Side-chain changes in a nanobody directed at a TIGR03067 domain-containing protein

The target was a TIGR03067 domain-containing protein from a Planctomycetota bacterium: MIRTLPLIVIAVALFSGHAAGAQPLTNDDLHGTWTLDEKAATKDQAAAVAAAKAVESFGIVLTTRIARVVFETDGMVAGMWRLDDATATTATLVVQPRGGEERRYALTIDGERMTVAEAPGGLPLIRAKR

The starting nanobody, numbered sequentially along its chain, was: QVQLQESGGGLVQAGGSLRLSCTTSGLTSSTFVISWFRQAPGEEREFVGAISWDGSKTDYADSVKGRFTISRDNAKNTFYLQMNSLKTEDTAVYYCAAVKLGASTPFELFDYWGQGTQVTVSS

A model of the two together, with the target as the first chain:
């Protein structure tokens, strides 16, 4: 009796590097309103905190398709957005204003906290309650 | 040209009161926040409090809350620091500053500072 050899189906688990829970940031992970995290600010940031508290809507708002970045007292950057180079904790926020140059923001996410390399005074942000 | 000038410093006994003034010129924009800072000898500059340009928002360091009040003269570009219940640890050079956030890459913080006024609180 000749034994039938089964076809070996090799599932090539091509390198993904994905252990459970270590996924890159997605747009859904960043949706919401990110406001000044005053409690996380240091003493060296006190002047910047004072100025930011006087700015209406200081921070970042990310909806499904539109970002609004308010880091200055009398202006904002708003437009469609995407994430580039996302890791589990970092990404580049890319905002394309209508009729303007692309703006890039280096984000680091730690739970409900965000730091932005381009934020004035190095001010930290926190996700506002929904 | 932006200029800030403090006045009203001096010697006062503990428990006393003093009012500092910050006269500003060359600040024609509502985008500045006026802040008070202080520096004791051998220490880093410490935030005291701030007021928005239109006077609608104020903030204070915990160490001075309830004792110090910042206000604006509505008709002028003059800001005040009213200091009550003074303590010896309030002894410092007091500075006013005009602070504005500007967004660029990298970030910007625009600040203009006065020369300072000495406050000395004796026991």
């Amino acid at each position: 009796m000749i034994r039938t050899l089964p076809l070996i189906v090799i599932a090539v688990a091509l390198f993904s590097g994905h252990a459970a829970g270590a996924q890159p940031l997605t747009n859904d992970d960043l949706h919401g309103t990110w406001t000044l995290d005053e409690k996380a600010a240091t003493k060296d940031q006190a002047a910047a905190v004072a100025a930011a508290k006087a700015v209406e809507s200081f921070g970042i708002v990310l909806t499904t398709r539109i970002a609004r970045v308010v880091f200055e007292t009398d202006g904002m950057v708003a437009g469609m957005w995407r994430l580039d180079d996302a890791t589990a904790t970092t990404a580049t926020l890319v905002v394309q204003p209508r009729g303007g140059e692309e703006r890039r923001y280096a984000l680091t996410i730690d739970g409900e906290r965000m730091t932005v390399a381009e934020a004035p005074g190095g001010l930290p942000l926190i996700r506002a309650k929904r | 040209q932006v200029q800030l000038q403090e006045s009203g410093g001096g010697l006062v006994q503990a428990g006393g009161s003093l009012r500092l003034s910050c006269t500003t010129s060359g600040l024609t924009s509502s985008t500045f926040v006026i802040s008070w800072f202080r520096q004791a000898p051998g220490e880093e500059r410490e935030f005291v409090g701030a007021i928005s340009w239109d006077g609608s928002k104020t903030d204070y360091a915990d160490s001075v809350k309830g004792r110090f009040t910042i206000s604006r003269d509505n008709a002028k570009n003059t800001f005040y620091l009213q200091m009550n219940s003074l303590k010896t640890e309030d002894t410092a050079v007091y500075y006013c500053a005009a602070v504005k956030l500007g967004a660029s890459t990298p970030f910007e913080l625009f600040d203009y500072w006065g020369q300072g006024t000495q406050v000395t609180v004796s026991s």

The site comprised an alanine-rich target helix (A46 to A54) and neighbouring loops. The binder's V33, F37, F47, V99, L101 and L109 covered the helix, and its D59 formed a salt bridge with target K53. Binder T31 met the loop at T73, and F107 lay against target E118 to P120. All structures and outcomes came from prediction rather than experiment. Each candidate was compared with the parent sequence, the best design up to that point.

1. L109V, in CDR3, strengthened predicted binding and was carried forward. The leucine had rested on target A48, whereas the valine reached both A48 and P120, and binder L101 gained contact with T73. The shorter, branched side chain probably fitted better between these small nonpolar residues.

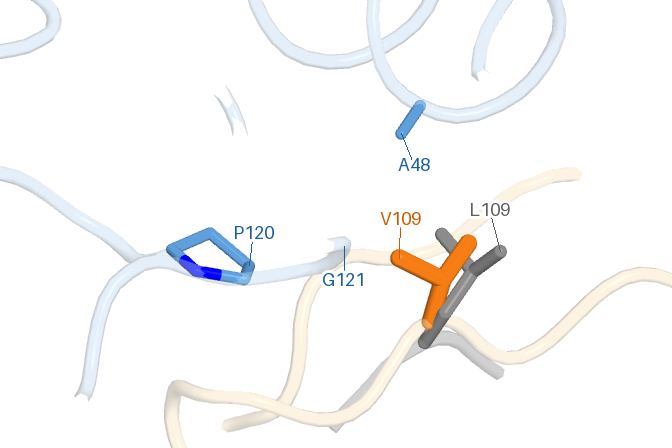
L109V beside target A48, P120 and G121, with the old side chain in gray, the new one in orange and target residues in blue. The close-ups each come from a single predicted structure, whose polar contacts are dashed; the text follows the consensus of the predictions, so the two can differ.

2. With V33F in CDR1 and A50W in CDR2, predicted binding was far weaker. Binder V33 had lain against target A51, and binder A50 had grazed the target's own A50. The candidate could not be placed reliably, so its contacts were unknown, although two aromatic rings may have been too bulky so near the helix.

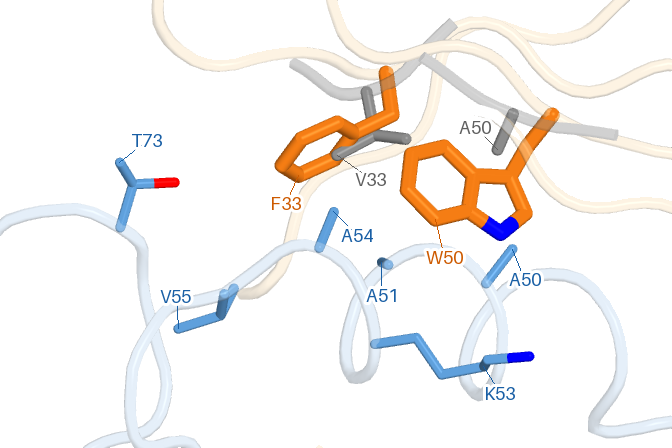
V33F and A50W near target A50, A51, K53 and A54.

3. The CDR3 pair A103Y and P106W weakened predicted binding. The tyrosine settled against target E72, which the alanine had only brushed. The tryptophan, however, kept none of the proline's light contact with target E118 to P120, and binder L101 lost T73. Either mutation could have disturbed the loop.

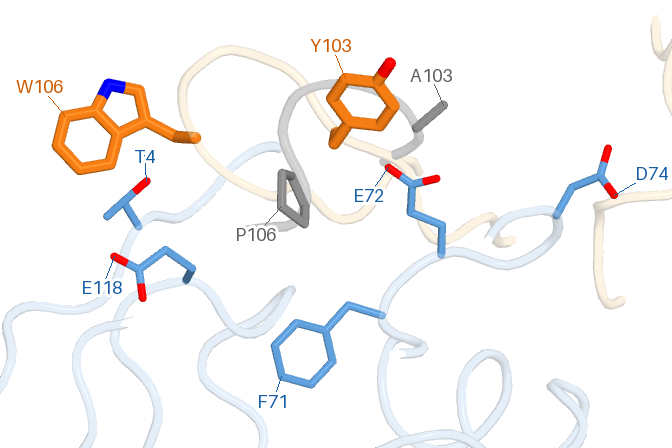
A103Y and P106W with target F71, E72, D74 and E118.

4. Predicted binding was stronger with F32Y in CDR1 and D111E in CDR3, and both entered the parent sequence. Neither aromatic residue at 32 touched the target consistently. Glutamate, one methylene longer than aspartate, turned a marginal contact with target A47 into proper packing. Binder F107 gained E72 and P120, although T31 lost its backbone hydrogen bond to T73. The added reach was a plausible cause, but the mutations were not separated.

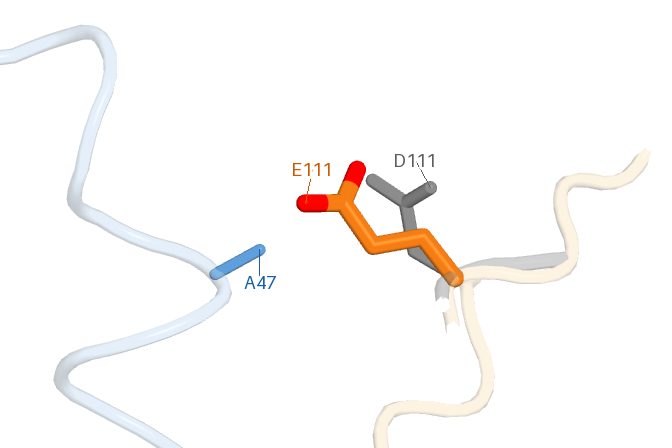
D111E beside target A47.

5. Combining T31R in CDR1 with V99P in CDR3 made predicted binding much weaker. The threonine had contacted target T73 and D74, and the valine A47 and A51, but no dependable pose emerged for the candidate. Proline removes a backbone NH and may have distorted the base of CDR3, though this pair alone could not establish that.

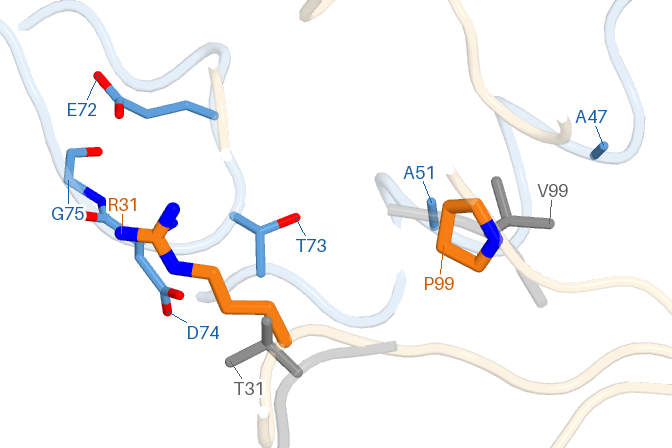
T31R and V99P, laid onto the parent's pose, near target A47, A51, T73 and D74.

6. A103N, in CDR3, gave weaker predicted binding. The alanine had skimmed target E72, while the asparagine found no stable partner. Binder F107 gained A117 but lost F71, E72 and a backbone hydrogen bond with E118, suggesting that the larger polar residue acted indirectly by unsettling the loop.

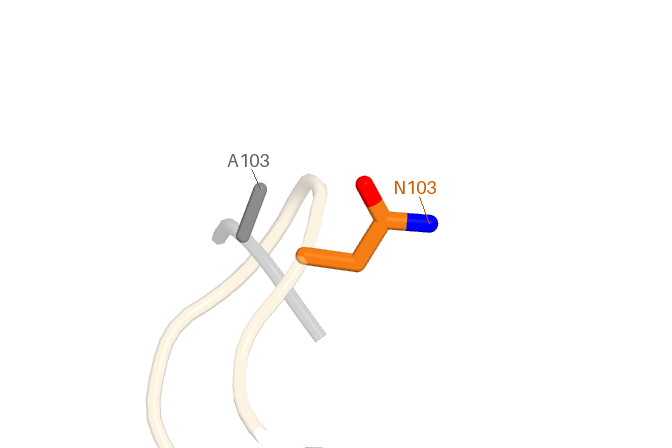
A103N, with the parent laid onto the new pose and no target residue near enough to draw.

7. Predicted binding also weakened with P106I in CDR3. The proline had only grazed target E118, and the isoleucine made no lasting contact. Yet binder T31 lost T73, L101 lost a backbone hydrogen bond to it, and F107 lost F71. Since tryptophan had also appeared here in a weaker candidate, the proline's ring probably served to shape the loop.

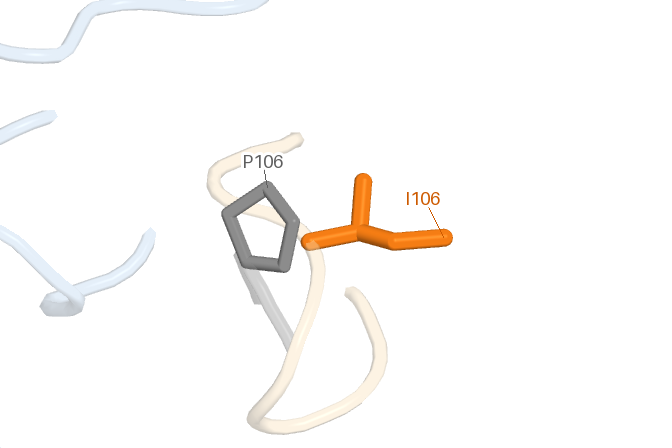
P106I, with no target residue close enough to be shown.

8. V99L and E111N, both in CDR3, produced far weaker predicted binding. The leucine added target A48 to the valine's A47 and A51, while the asparagine gave up the glutamate's packing on A47 and merely brushed D44 and A48. The binder shifted, gaining a salt bridge from K57 to target E56 but pulling T31 away from T73 and D74. The new contacts apparently did not compensate for the displacement.

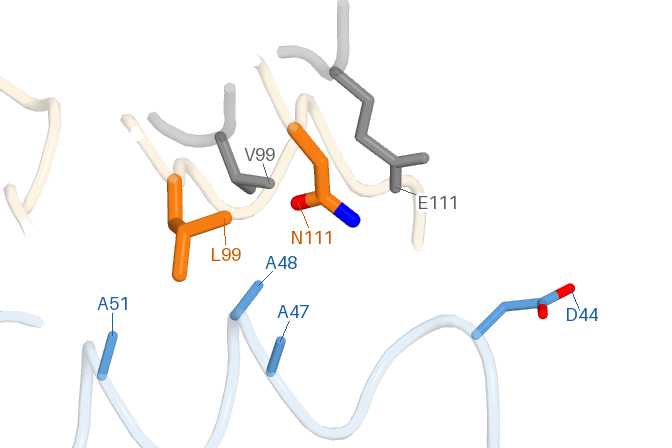
V99L and E111N with target D44, A47, A48 and A51.

9. S29G in CDR1 together with D59N in CDR2 weakened predicted binding. Position 29 had no regular target contact in either form. The aspartate had paired with target K53 while lying near the like-charged E38; the neutral asparagine instead packed against A54 and hydrogen-bonded to its backbone. Binder L101 lost its hydrogen bonds with T73, which may have mattered more than the local exchange.

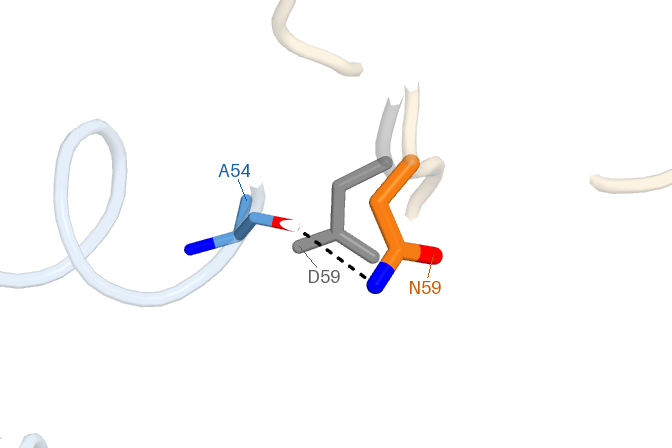
D59N beside target A54, with the parent laid onto the new pose.

10. For T31P in CDR1 with T105V in CDR3, predicted binding was weaker. The proline retained contact with target T73 and D74 and added a backbone hydrogen bond to T73. The valine lost the threonine's contact with target E118, perhaps because a hydroxyl suited that acidic neighbour better than a methyl did. A cost from the proline could not be excluded.

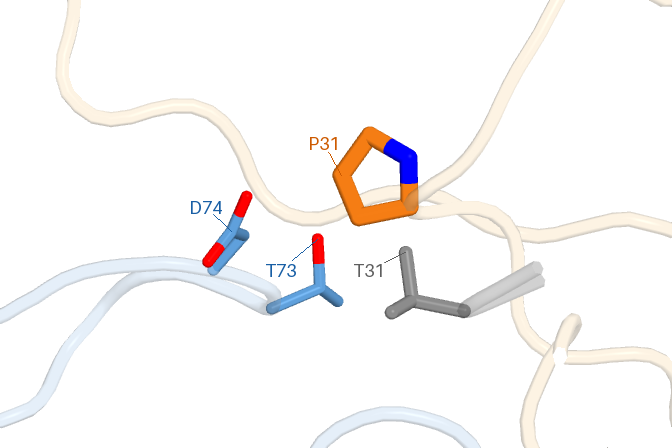
T31P against target T73 and D74.

11. A large weakening of predicted binding followed V99L and G102R in CDR3. The leucine kept target A47 but lost A51. The arginine hardly reached E72 and P120, much as the glycine had hardly reached F71 and E72, and binder L101 lost E72 and a hydrogen bond to T73. Both candidates carrying L99 had fared badly, suggesting limited room there, although each bore a second mutation.

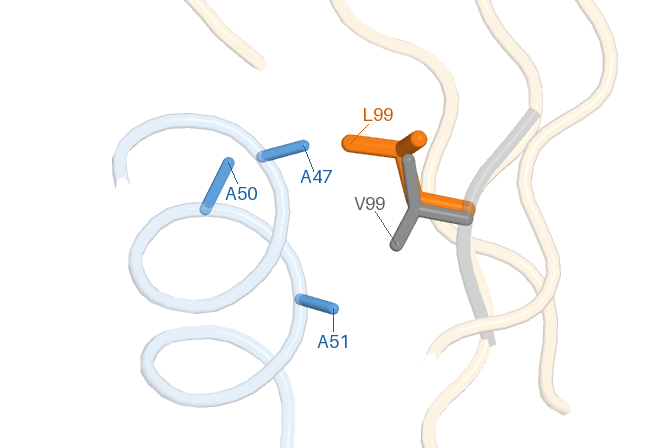
V99L over target A47, A50 and A51.

12. D59S, in CDR2, left predicted binding much weaker. The serine rested on target A54 without the aspartate's salt bridge to K53. The binder moved toward V55, and its T31, F37 and V99 lost D74, A46 and A47, respectively. Like asparagine, serine offered no contact with K53, which may have helped to hold the pose.

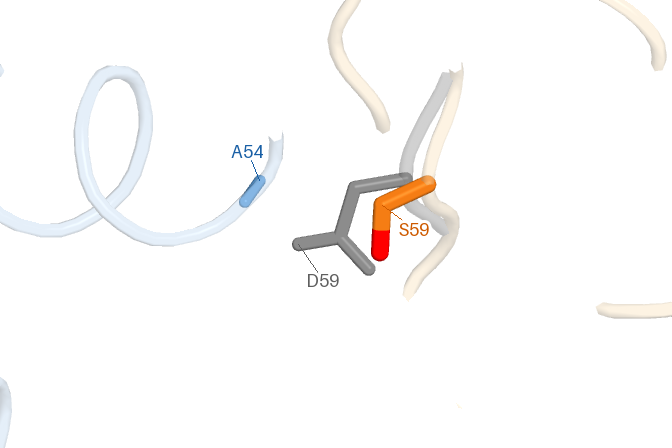
D59S beside target A54, with the parent laid onto the new pose.

13. T31R in CDR1 and D59P in CDR2 gave stronger predicted binding, and both were retained. The arginine kept the threonine's contact with target D74 and replaced packing on T73 with a backbone hydrogen bond. The proline gave up the salt bridge but packed on both K53 and A54, and removed the negative charge near target E38. In the framework, F47 gained K53, and E44 formed a salt bridge with target K43. Nonpolar contact with the lysine thus seemed able to replace charge pairing. The tolerated arginine also pointed to V99P as the likelier problem in candidate 5.

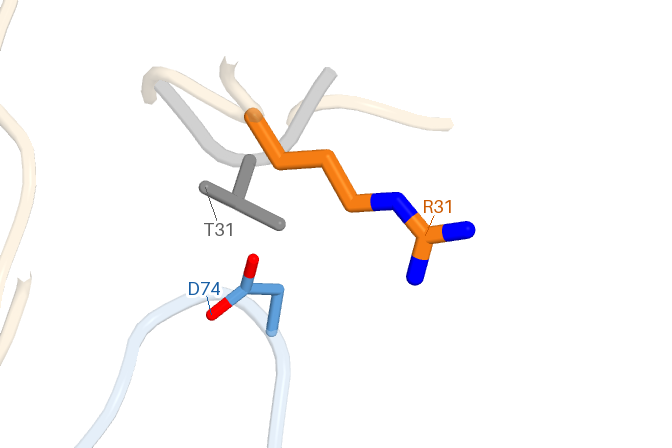
T31R beside target D74, with the parent laid onto the new pose.

14. Predicted binding became weaker with S52N and the reversion P59D, both in CDR2. The asparagine loosened the serine's contact with target A54. The aspartate restored the salt bridge to K53 but lost the proline's packing on K53 and A54, and binder F47 also left K53. Even with a further salt bridge from binder R31 to D74, charge pairing did not appear to offset the poorer fit.

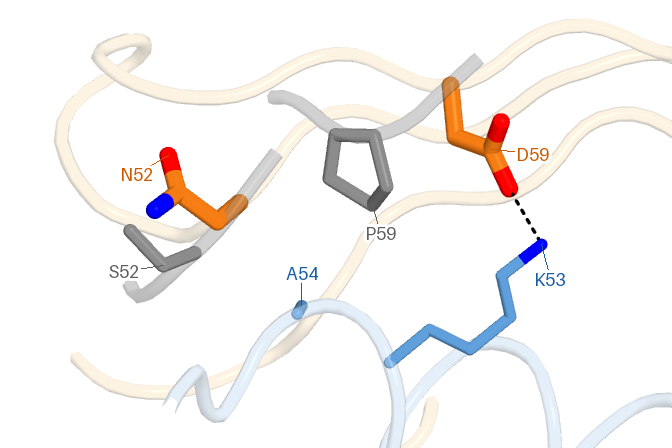
P59D and S52N with target K53 and A54.

15. The CDR1 reversion R31T left predicted binding essentially unchanged, so arginine was kept. Both residues packed on target D74 and made a backbone hydrogen bond to T73, although with threonine, binder S52 lost A54 and W53 lost its hydrogen bond to T73. This indifference implied that D59P had supplied the gain in candidate 13.

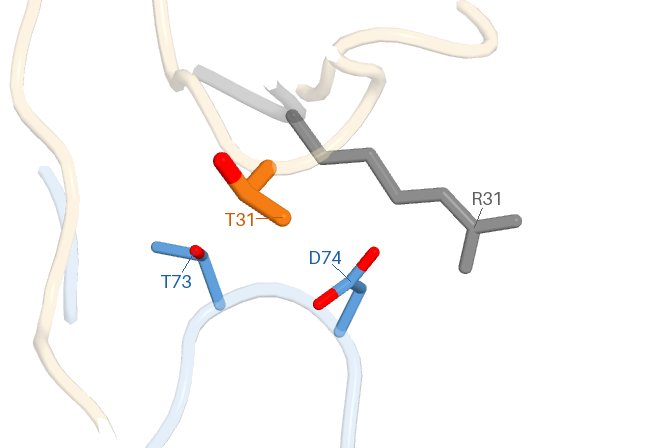
R31T against target T73 and D74.

The best design was candidate 13, which carried T31R, F32Y, D59P, L109V and D111E. It had a confidently modelled interface and far stronger predicted binding than the starting nanobody. Its sequence was: QVQLQESGGGLVQAGGSLRLSCTTSGLTSSRYVISWFRQAPGEEREFVGAISWDGSKTPYADSVKGRFTISRDNAKNTFYLQMNSLKTEDTAVYYCAAVKLGASTPFEVFEYWGQGTQVTVSS

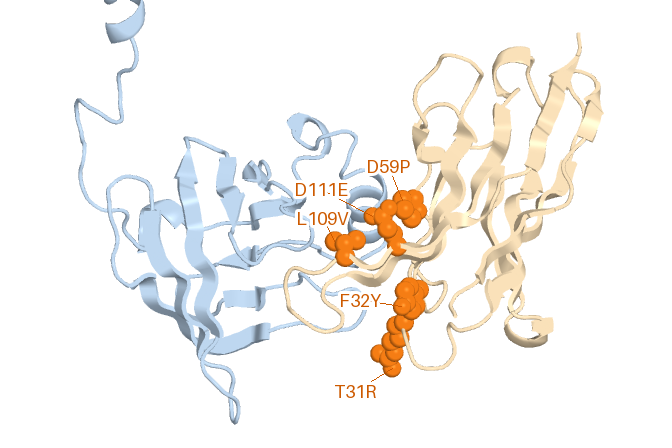
The final complex, with the target in pale blue, the binder in pale orange and the side chains changed from the start as orange spheres.

Overall, the predictions favored a close, largely nonpolar fit over the target's alanine-rich helix. On the binder, this meant compact valines at 33, 99 and 109, framework phenylalanines at 37 and 47, and L101 bridging the helix and loops. Proline at 59 was preferred to aspartate, serine or asparagine against target K53 and A54. Serine at 52 and glutamate at 111 accompanied the better designs, with E44 pairing with target K43. Backbone hydrogen bonds from binder 31, W53 and L101 to target T73, and from F107 to G121, secured the loops, and position 31 accepted arginine or threonine. The predictions argued against replacing A103 or P106 and, less certainly because the mutations came in pairs, against added bulk at binder 33, 50, 99 or 102 and proline at 99.